# Binding a strand edge on an AsnC-family regulator

An exposed β-strand poses an awkward chemical problem. Its backbone offers hydrogen bonds to almost any strand that lines up beside it, so a selective binder must also suit the surrounding side chains. On this target, an AsnC-family transcriptional regulator from Lentibacter, that meant covering leucines and a phenylalanine while accommodating the acidic and basic groups next to them.

Target sequence: MSDCVFVQLRCKPGTTYKVAEALLLKELHSELYSTSGEWDLLLKVYVPKGEDVGKFVNERLLDVVGIERSLTTLTFKAF

Starting minibinder, 68 residues: GMKIYIVRAVYEVEGPYGPFIAENRYILPEEEAEEILEEIEKKPYEDELKARRIELDYYPIAEIEEDN

A model of the two together, with the target as the first chain:
């Protein structure tokens, strides 16, 4: 069973499309959305059970040109 | 009641095409948050990612009433 997390990306100006294109090759996200506001892209990511989520995500972002900032949100269901 | 915390760790990551800022945000009950904070504090630098921790925050955001 995989954990589901959300990753938000802020991209360098003018690079969002190229970043989205590069991410398709990474097999990281199950869904990718363009967003407005402080963040440019929203990824829904299934992380294999037993993986360090932050490391799993960020090691797959390392070589993508155009990313300025990432936010990976990890939660436990409390309700 | 049960307190819910954010633990927020921010890293500067040296990628092959330049650095970026990576933030990990954990939203956890107090005990799990304290455990994660201790683990994060032990590793100010992640060698595999060449990532240096530049911020670490820990604070409550909610309290949930448990059955009495």
């Amino acid at each position: 069973m995989s954990d589901c997390v959300f990753v938000q990306l802020r991209c360098k100006p003018g690079t969002t499309y190229k970043v989205a294109e590069a991410l398709l090759l990474k097999e990281l996200h199950s869904e990718l959305y363009s967003t407005s506001g402080e963040w440019d892209l929203l990824l829904k990511v299934y992380v294999p059970k037993g993986e360090d989520v932050g490391k799993f995500v960020n090691e797959r972002l390392l070589d993508v040109v155009g990313i300025e900032r990432s936010l990976t949100t990890l939660t436990f269901k409390a309700f | 009641g049960m307190k819910i915390y954010i633990v927020r760790a921010v890293y500067e990551v040296e990628g092959p095409y330049g650095p970026f800022i990576a933030e990990n945000r954990y939203i956890l009950p107090e005990e799990e948050a304290e455990e994660i904070l201790e683990e994060i504090e032990k590793k100010p630098y992640e060698d595999e990612l060449k990532a240096r921790r530049i911020e670490l925050d820990y604070y409550p955001i909610a309290e949930i009433e448990e059955d009495n």

A script chose the mutations, and each trial applied them to the best design so far, called the current lead. All structures, and every rise or fall in binding, came from computation and were never checked by experiment.

## The paired strand

In the starting model, the binder's second strand ran alongside target residues E68 to L74, held by backbone hydrogen bonds from binder I21, E23, R25 and I27. The binder loop before that strand lay against target L62 to V65, and a later loop met the target helix around K55. In what follows, target residues are labelled as such, and all others belong to the binder.

Trial 1 combined V10D, E14M and Y26M, and it scored below the starting design. V10 and E14 had only grazed target R69 and L62, respectively, and their replacements made no lasting contact. Methionine at 26 still lay against target L74, as tyrosine had. These small differences did not explain the drop, although aspartate is generally a poor fit for a β-strand and may have unsettled the binder's own sheet.

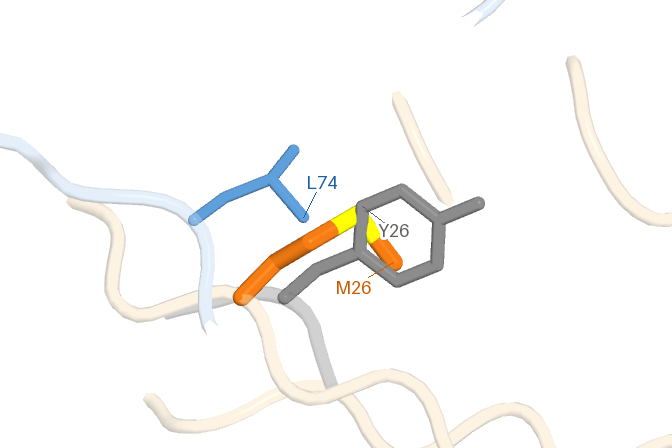
Y26M beside target L74, with the old side chain in gray, the new one in orange and the target residue in blue. The close-ups each come from a single predicted structure, whose polar contacts are dashed; the text counts only contacts that most of the models share.

With V10W, I21W, E23L and Y26M in trial 2, computed binding went down sharply. The variant could not be placed reliably on the target, so its contacts were unknown. Beforehand, I21 had rested on target R69 while E23 formed a salt bridge with the same arginine. Removing that charge and adding bulky rings nearby may have spoiled the fit.

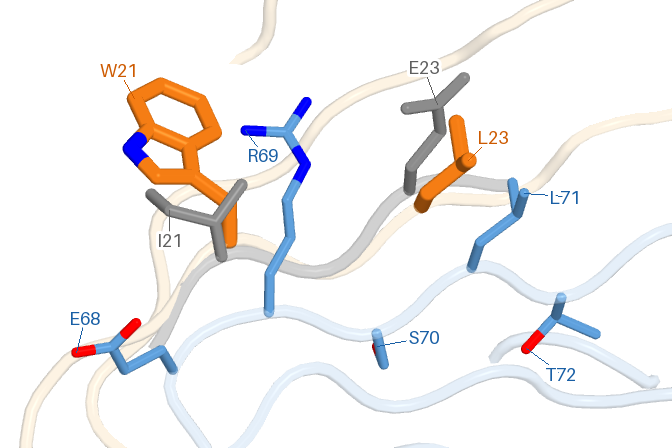
E23L and I21W near target E68 to T72, with the variant laid onto the earlier design's pose.

Trial 3, made up of E23D, R25T, E48D and I64L, was disfavored by the calculation. The shorter acids kept their salt bridges, D23 with target R69 and D48 with target K55, and position 64 stayed off the interface. Threonine at 25 preserved the backbone pairing but lost the arginine's contact with target L71. Arginine's long hydrocarbon stem can cover a leucine, and losing that cover was one plausible cost.

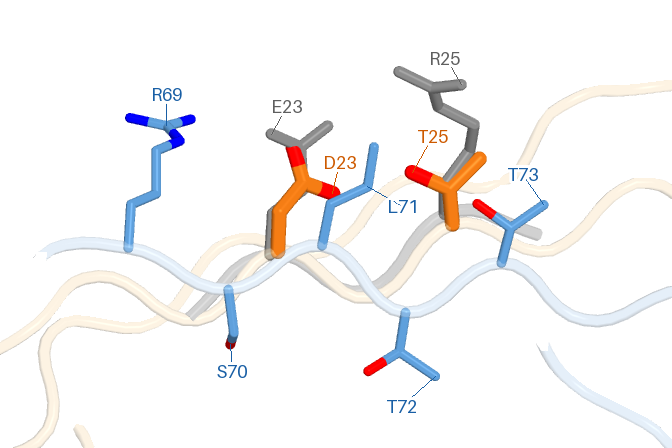
E23D and R25T opposite target R69 to T73.

A22V and N24E, in trial 4, scored below the current lead, and no dependable bound structure emerged. A22 had sat at the edge of contact with target N58 and S70, and N24 with target G54, N58 and T72. Both thus faced the junction of the target's helix and strand, where there may have been little room for a branched or longer side chain.

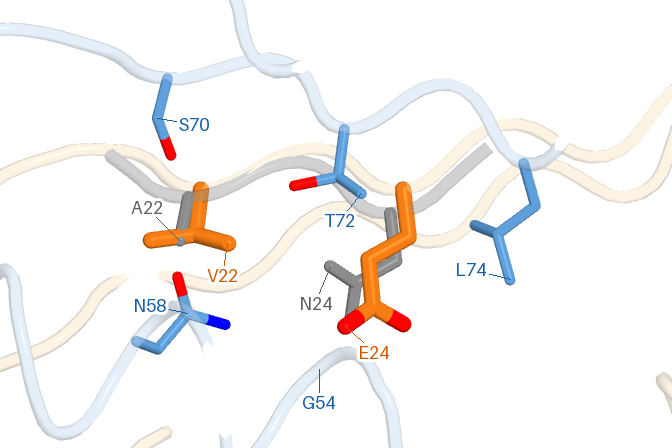
N24E and A22V with target G54, N58, S70, T72 and L74.

Trial 5 introduced V13L, I21E and E23K, and computed binding went down. L13 reached target N58 as well as L62, and the backbone bonds at 21 and 23 survived. However, both the packing of position 21 against target R69 and the salt bridge from position 23 disappeared. Lysine also put a positive charge near that arginine, suggesting that intact strand pairing could not make up for mismatched side chains.

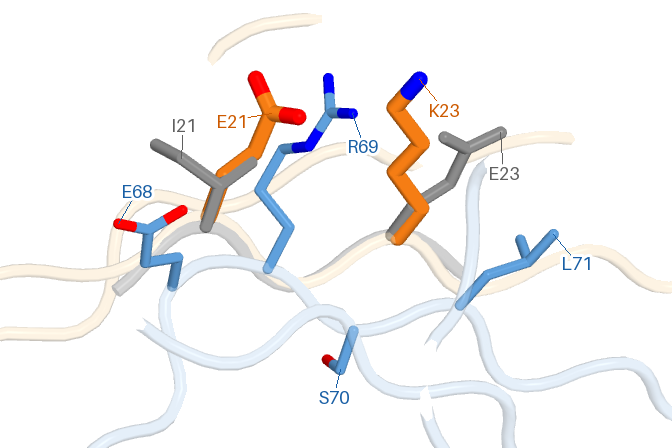
E23K and I21E across from target E68 to L71.

## The loops beside the target helix

Trial 6 brought P16E, E46M and D47N, and it scored above the starting design. Proline has no backbone NH to donate, whereas glutamate does, and E16 formed a backbone hydrogen bond with target L62 while still touching target L62 and D63. M46 settled against target G54 and N58, where glutamate had found no stable contact. Position 47 stayed free. Either new interaction could have contributed, and all three mutations passed into the current lead.

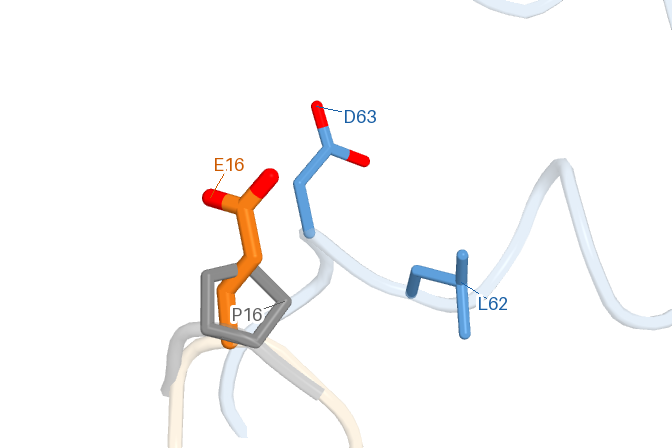
P16E next to target L62 and D63.

G15A and L37Y followed in trial 7, and the calculation favored them. Alanine's methyl group rested on target L62, which glycine had only skimmed, while E16 and F20 gave up their packing on that leucine. I27 also recovered its backbone bond to target L74. A small hydrophobic addition seemed to suit this spot, though Y37, away from the interface in the binder's helix, may have acted through the fold. Both mutations were carried forward.

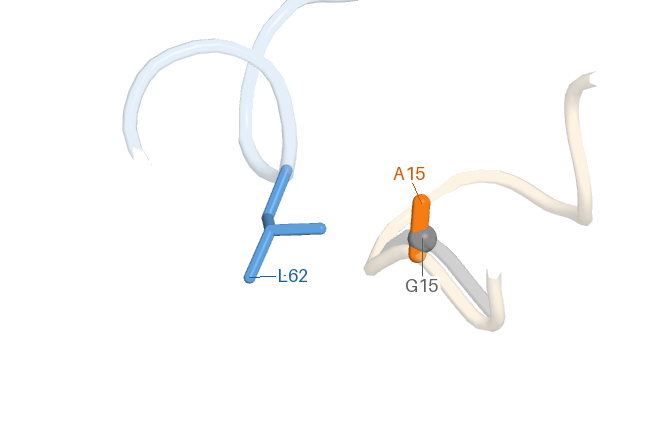
G15A beside target L62.

In trial 8, I6M, A15G, N47E and P60E left computed binding essentially unchanged. Restoring glycine loosened its contact with target L62, but E16 and F20 moved back onto the leucine, perhaps compensating. E47 lacked the hydrogen bond that N47 had by then formed with target D52, and the salt bridge from E48 to target K55 also went. Positions 6 and 60 remained out of contact. The current lead was retained.

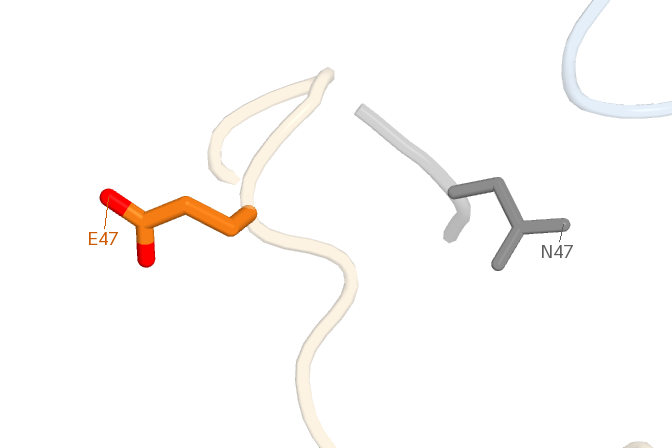
N47E, with the old binder laid onto the new pose and no target residue near enough to draw.

Trial 9, with V10Q, V13I, A15M and A22I, scored far below the current lead. I13 gained a firmer contact with target L62, as did I22 with target N58, while Q10 stayed marginal. Yet M15 hardly reached the leucine that alanine had covered, and E16 lost its backbone bond to target L62 and its contact with target D63. The added bulk probably shifted the loop, at a cost that new packing did not repay.

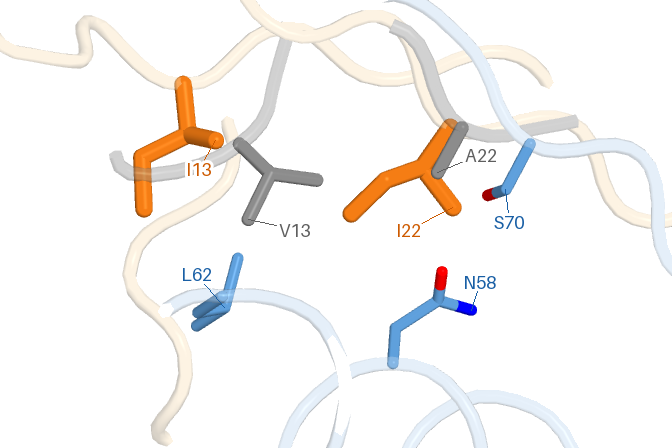
A22I and V13I with target N58, L62 and S70.

## The central strand and its flanks

Trial 10 applied R8P, A22K, N24K and L49W, which the calculation strongly disfavored. With no trustworthy model of the complex, only the old contacts offered clues. L49 had lain along target K55, N58 and E59, where tryptophan might not fit, and the lysines put long, charged chains at the junction probed in trial 4. Proline could also have disrupted the binder's first strand.

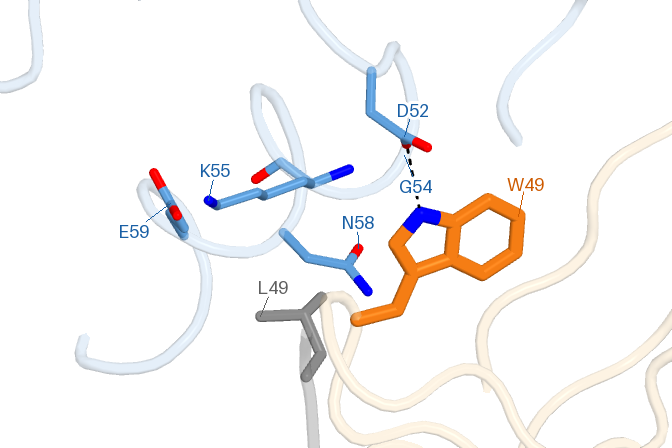
L49W near target D52, G54, K55, N58 and E59.

After F20Q, E23P and I27W in trial 11, computed binding fell steeply, and the binder's position became uncertain. F20 had covered target L61, I67 and E68, a largely hydrophobic patch ill suited to glutamine, and I27 had paired with the far end of the target strand. Proline at 23 could supply neither the backbone NH used in strand pairing nor a charge for target R69. Any of these changes might have been costly.

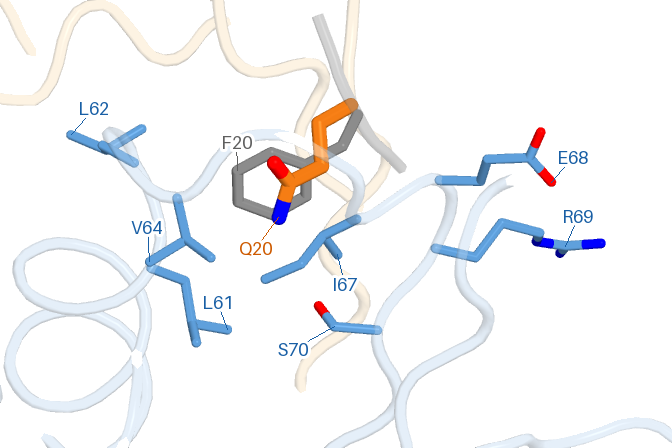
F20Q among target L61, L62, V64 and I67 to S70.

Trial 12 used F20L, I27A, P29V and L49M, and it scored far below the current lead. Again no reliable complex was predicted. Every replacement was nonpolar, but leucine offered less surface than phenylalanine to target L61 and I67, and alanine less than isoleucine to target T73. Valine replaced the rigid ring that had met target F76. Shape evidently mattered beyond hydrophobicity, though no single mutation could be blamed.

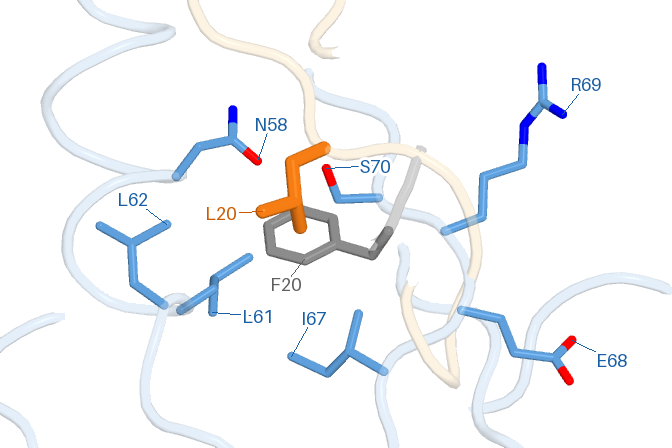
F20L near target L61, L62, I67 and E68, with the variant laid onto the earlier design's pose.

M2E, E23Q, Y26M and N47H made up trial 13 and were heavily disfavored. Glutamine kept the backbone bonds at 23 and the contact with target L71, but could not form the salt bridge to target R69. Because it is nearly the size of glutamate, this pointed toward a role for the charge. Other losses clouded the comparison: H47 touched target D52 without hydrogen bonding, and both position 2 and I4 came away from target F76.

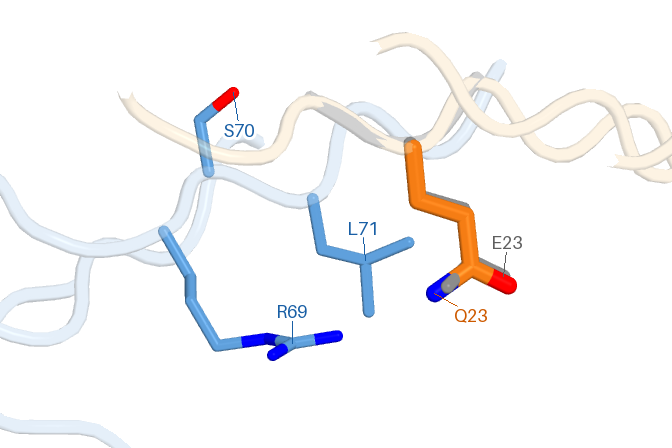
E23Q facing target R69, S70 and L71.

In trial 14, Y17N, N24R and M46P sent computed binding far down. Asparagine only brushed target D63 and V65, where the tyrosine ring had rested. P46 lost contact with target G54, and neighboring N47 and E48 lost their polar bonds to target D52 and K55. R24 did gain a salt bridge with target D52, but that apparently could not offset the disturbance to both loops.

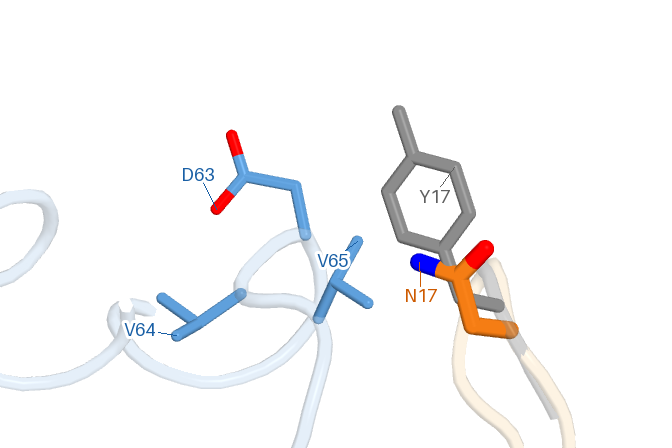
Y17N beside target D63, V64 and V65.

Trial 15 paired E23D with E48R and scored far below the current lead. As in trial 3, D23 retained glutamate's contacts, including the salt bridge to target R69. R48, however, lost all steady contact with the target. Repulsion between the arginine and target K55 was a reasonable explanation, although the shorter acid at 23 may have carried a cost of its own.

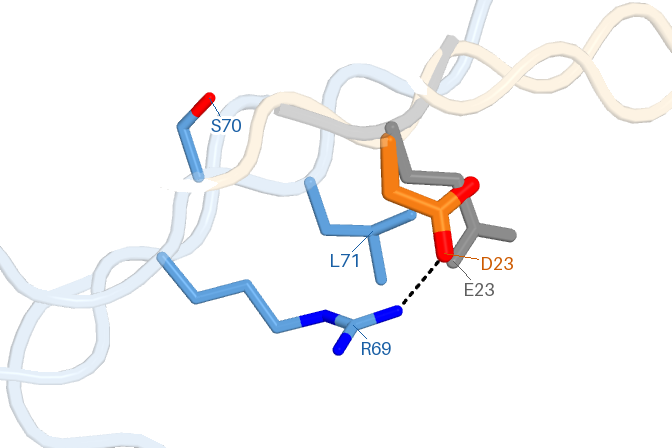
E23D with target R69, S70 and L71.

## The strand's end and the helix-facing loop

Trial 16 combined I27Y, L28N, L49G and Y59E, and computed binding went up. Y27 kept the contact with target T73 and the backbone bond to target L74, though not the one to target F76. N28 stayed peripheral and E59 made no contact.

The larger change was in the loop, where G49 gave up leucine's packing and E48 let go of target K55. In their place, M46 and N47 closed against that lysine, and N47 traded its hydrogen bond with target D52 for one to the backbone of target K55. Glycine's flexibility may have allowed this rearrangement, but it was not tested alone. All four mutations joined the current lead.

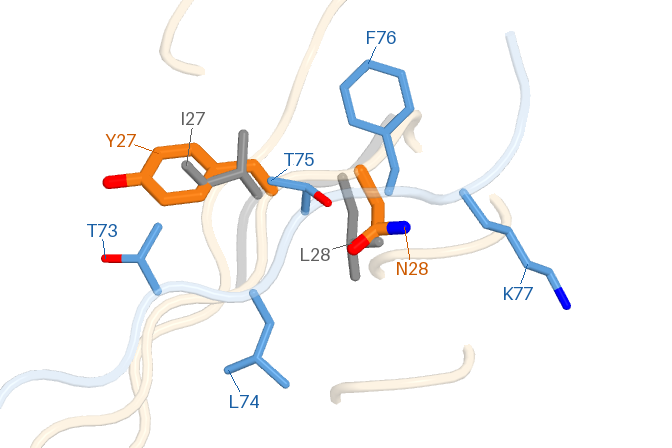
I27Y and L28N alongside target T73 to K77.

E48D and E55D, in trial 17, scored about level with the current lead. Neither position held the target before or after, and both kept their charge, which probably explained the indifference. The mutations were not kept.

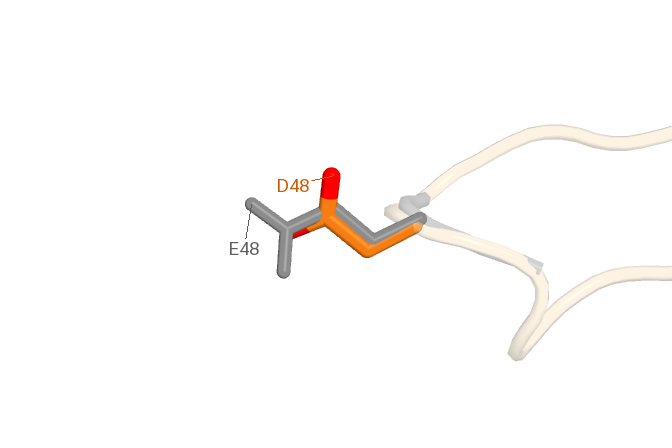
E48D, with no target residue close enough to be drawn.

## The whole interface

The best design was the one from trial 16, which scored far above the start. It carried G15A, P16E, I27Y, L28N, L37Y, E46M, D47N, L49G and Y59E, and its interface was predicted with confidence.

Final sequence: GMKIYIVRAVYEVEAEYGPFIAENRYYNPEEEAEEIYEEIEKKPYMNEGKARRIELDYEPIAEIEEDN

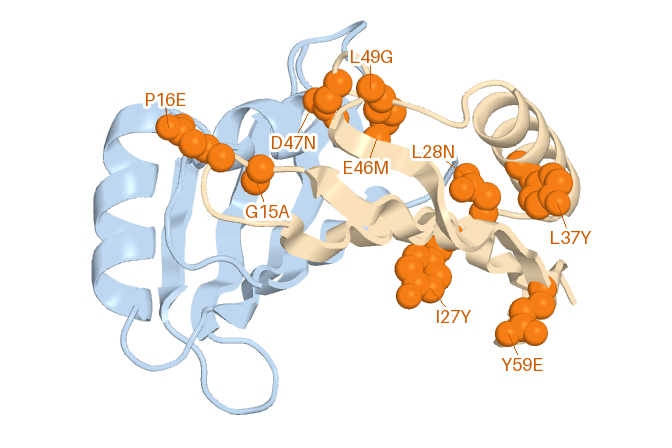
The final complex, with the target in pale blue, the binder in pale orange and side chains that differ from the start as orange spheres.

The predictions favored an unbroken binder strand, pairing through positions 21, 23, 25 and 27 with target E68 to L74. Along it, they favored isoleucine at 21 and glutamate at 23 for target R69, a long side chain at 25 over target L71, and tyrosines at 26 and 27 against target L74 and T73. Every variant that replaced E23 scored lower, though always with other mutations present. On the flanks, the best model kept aromatic Y17 on target D63 and V65, F20 on target L61 and I67, and P29 on target F76.

In the loops, the favored combination had a small residue at 15 beside target L62, a backbone able to hydrogen bond at 16, and methionine and asparagine at 46 and 47 against the target helix, with glycine at 49. The calculation disfavored variants with proline in a strand or at 46, larger residues at 22 and 24, positive charge at 23 or 48, or no aromatic ring at 17 or 20.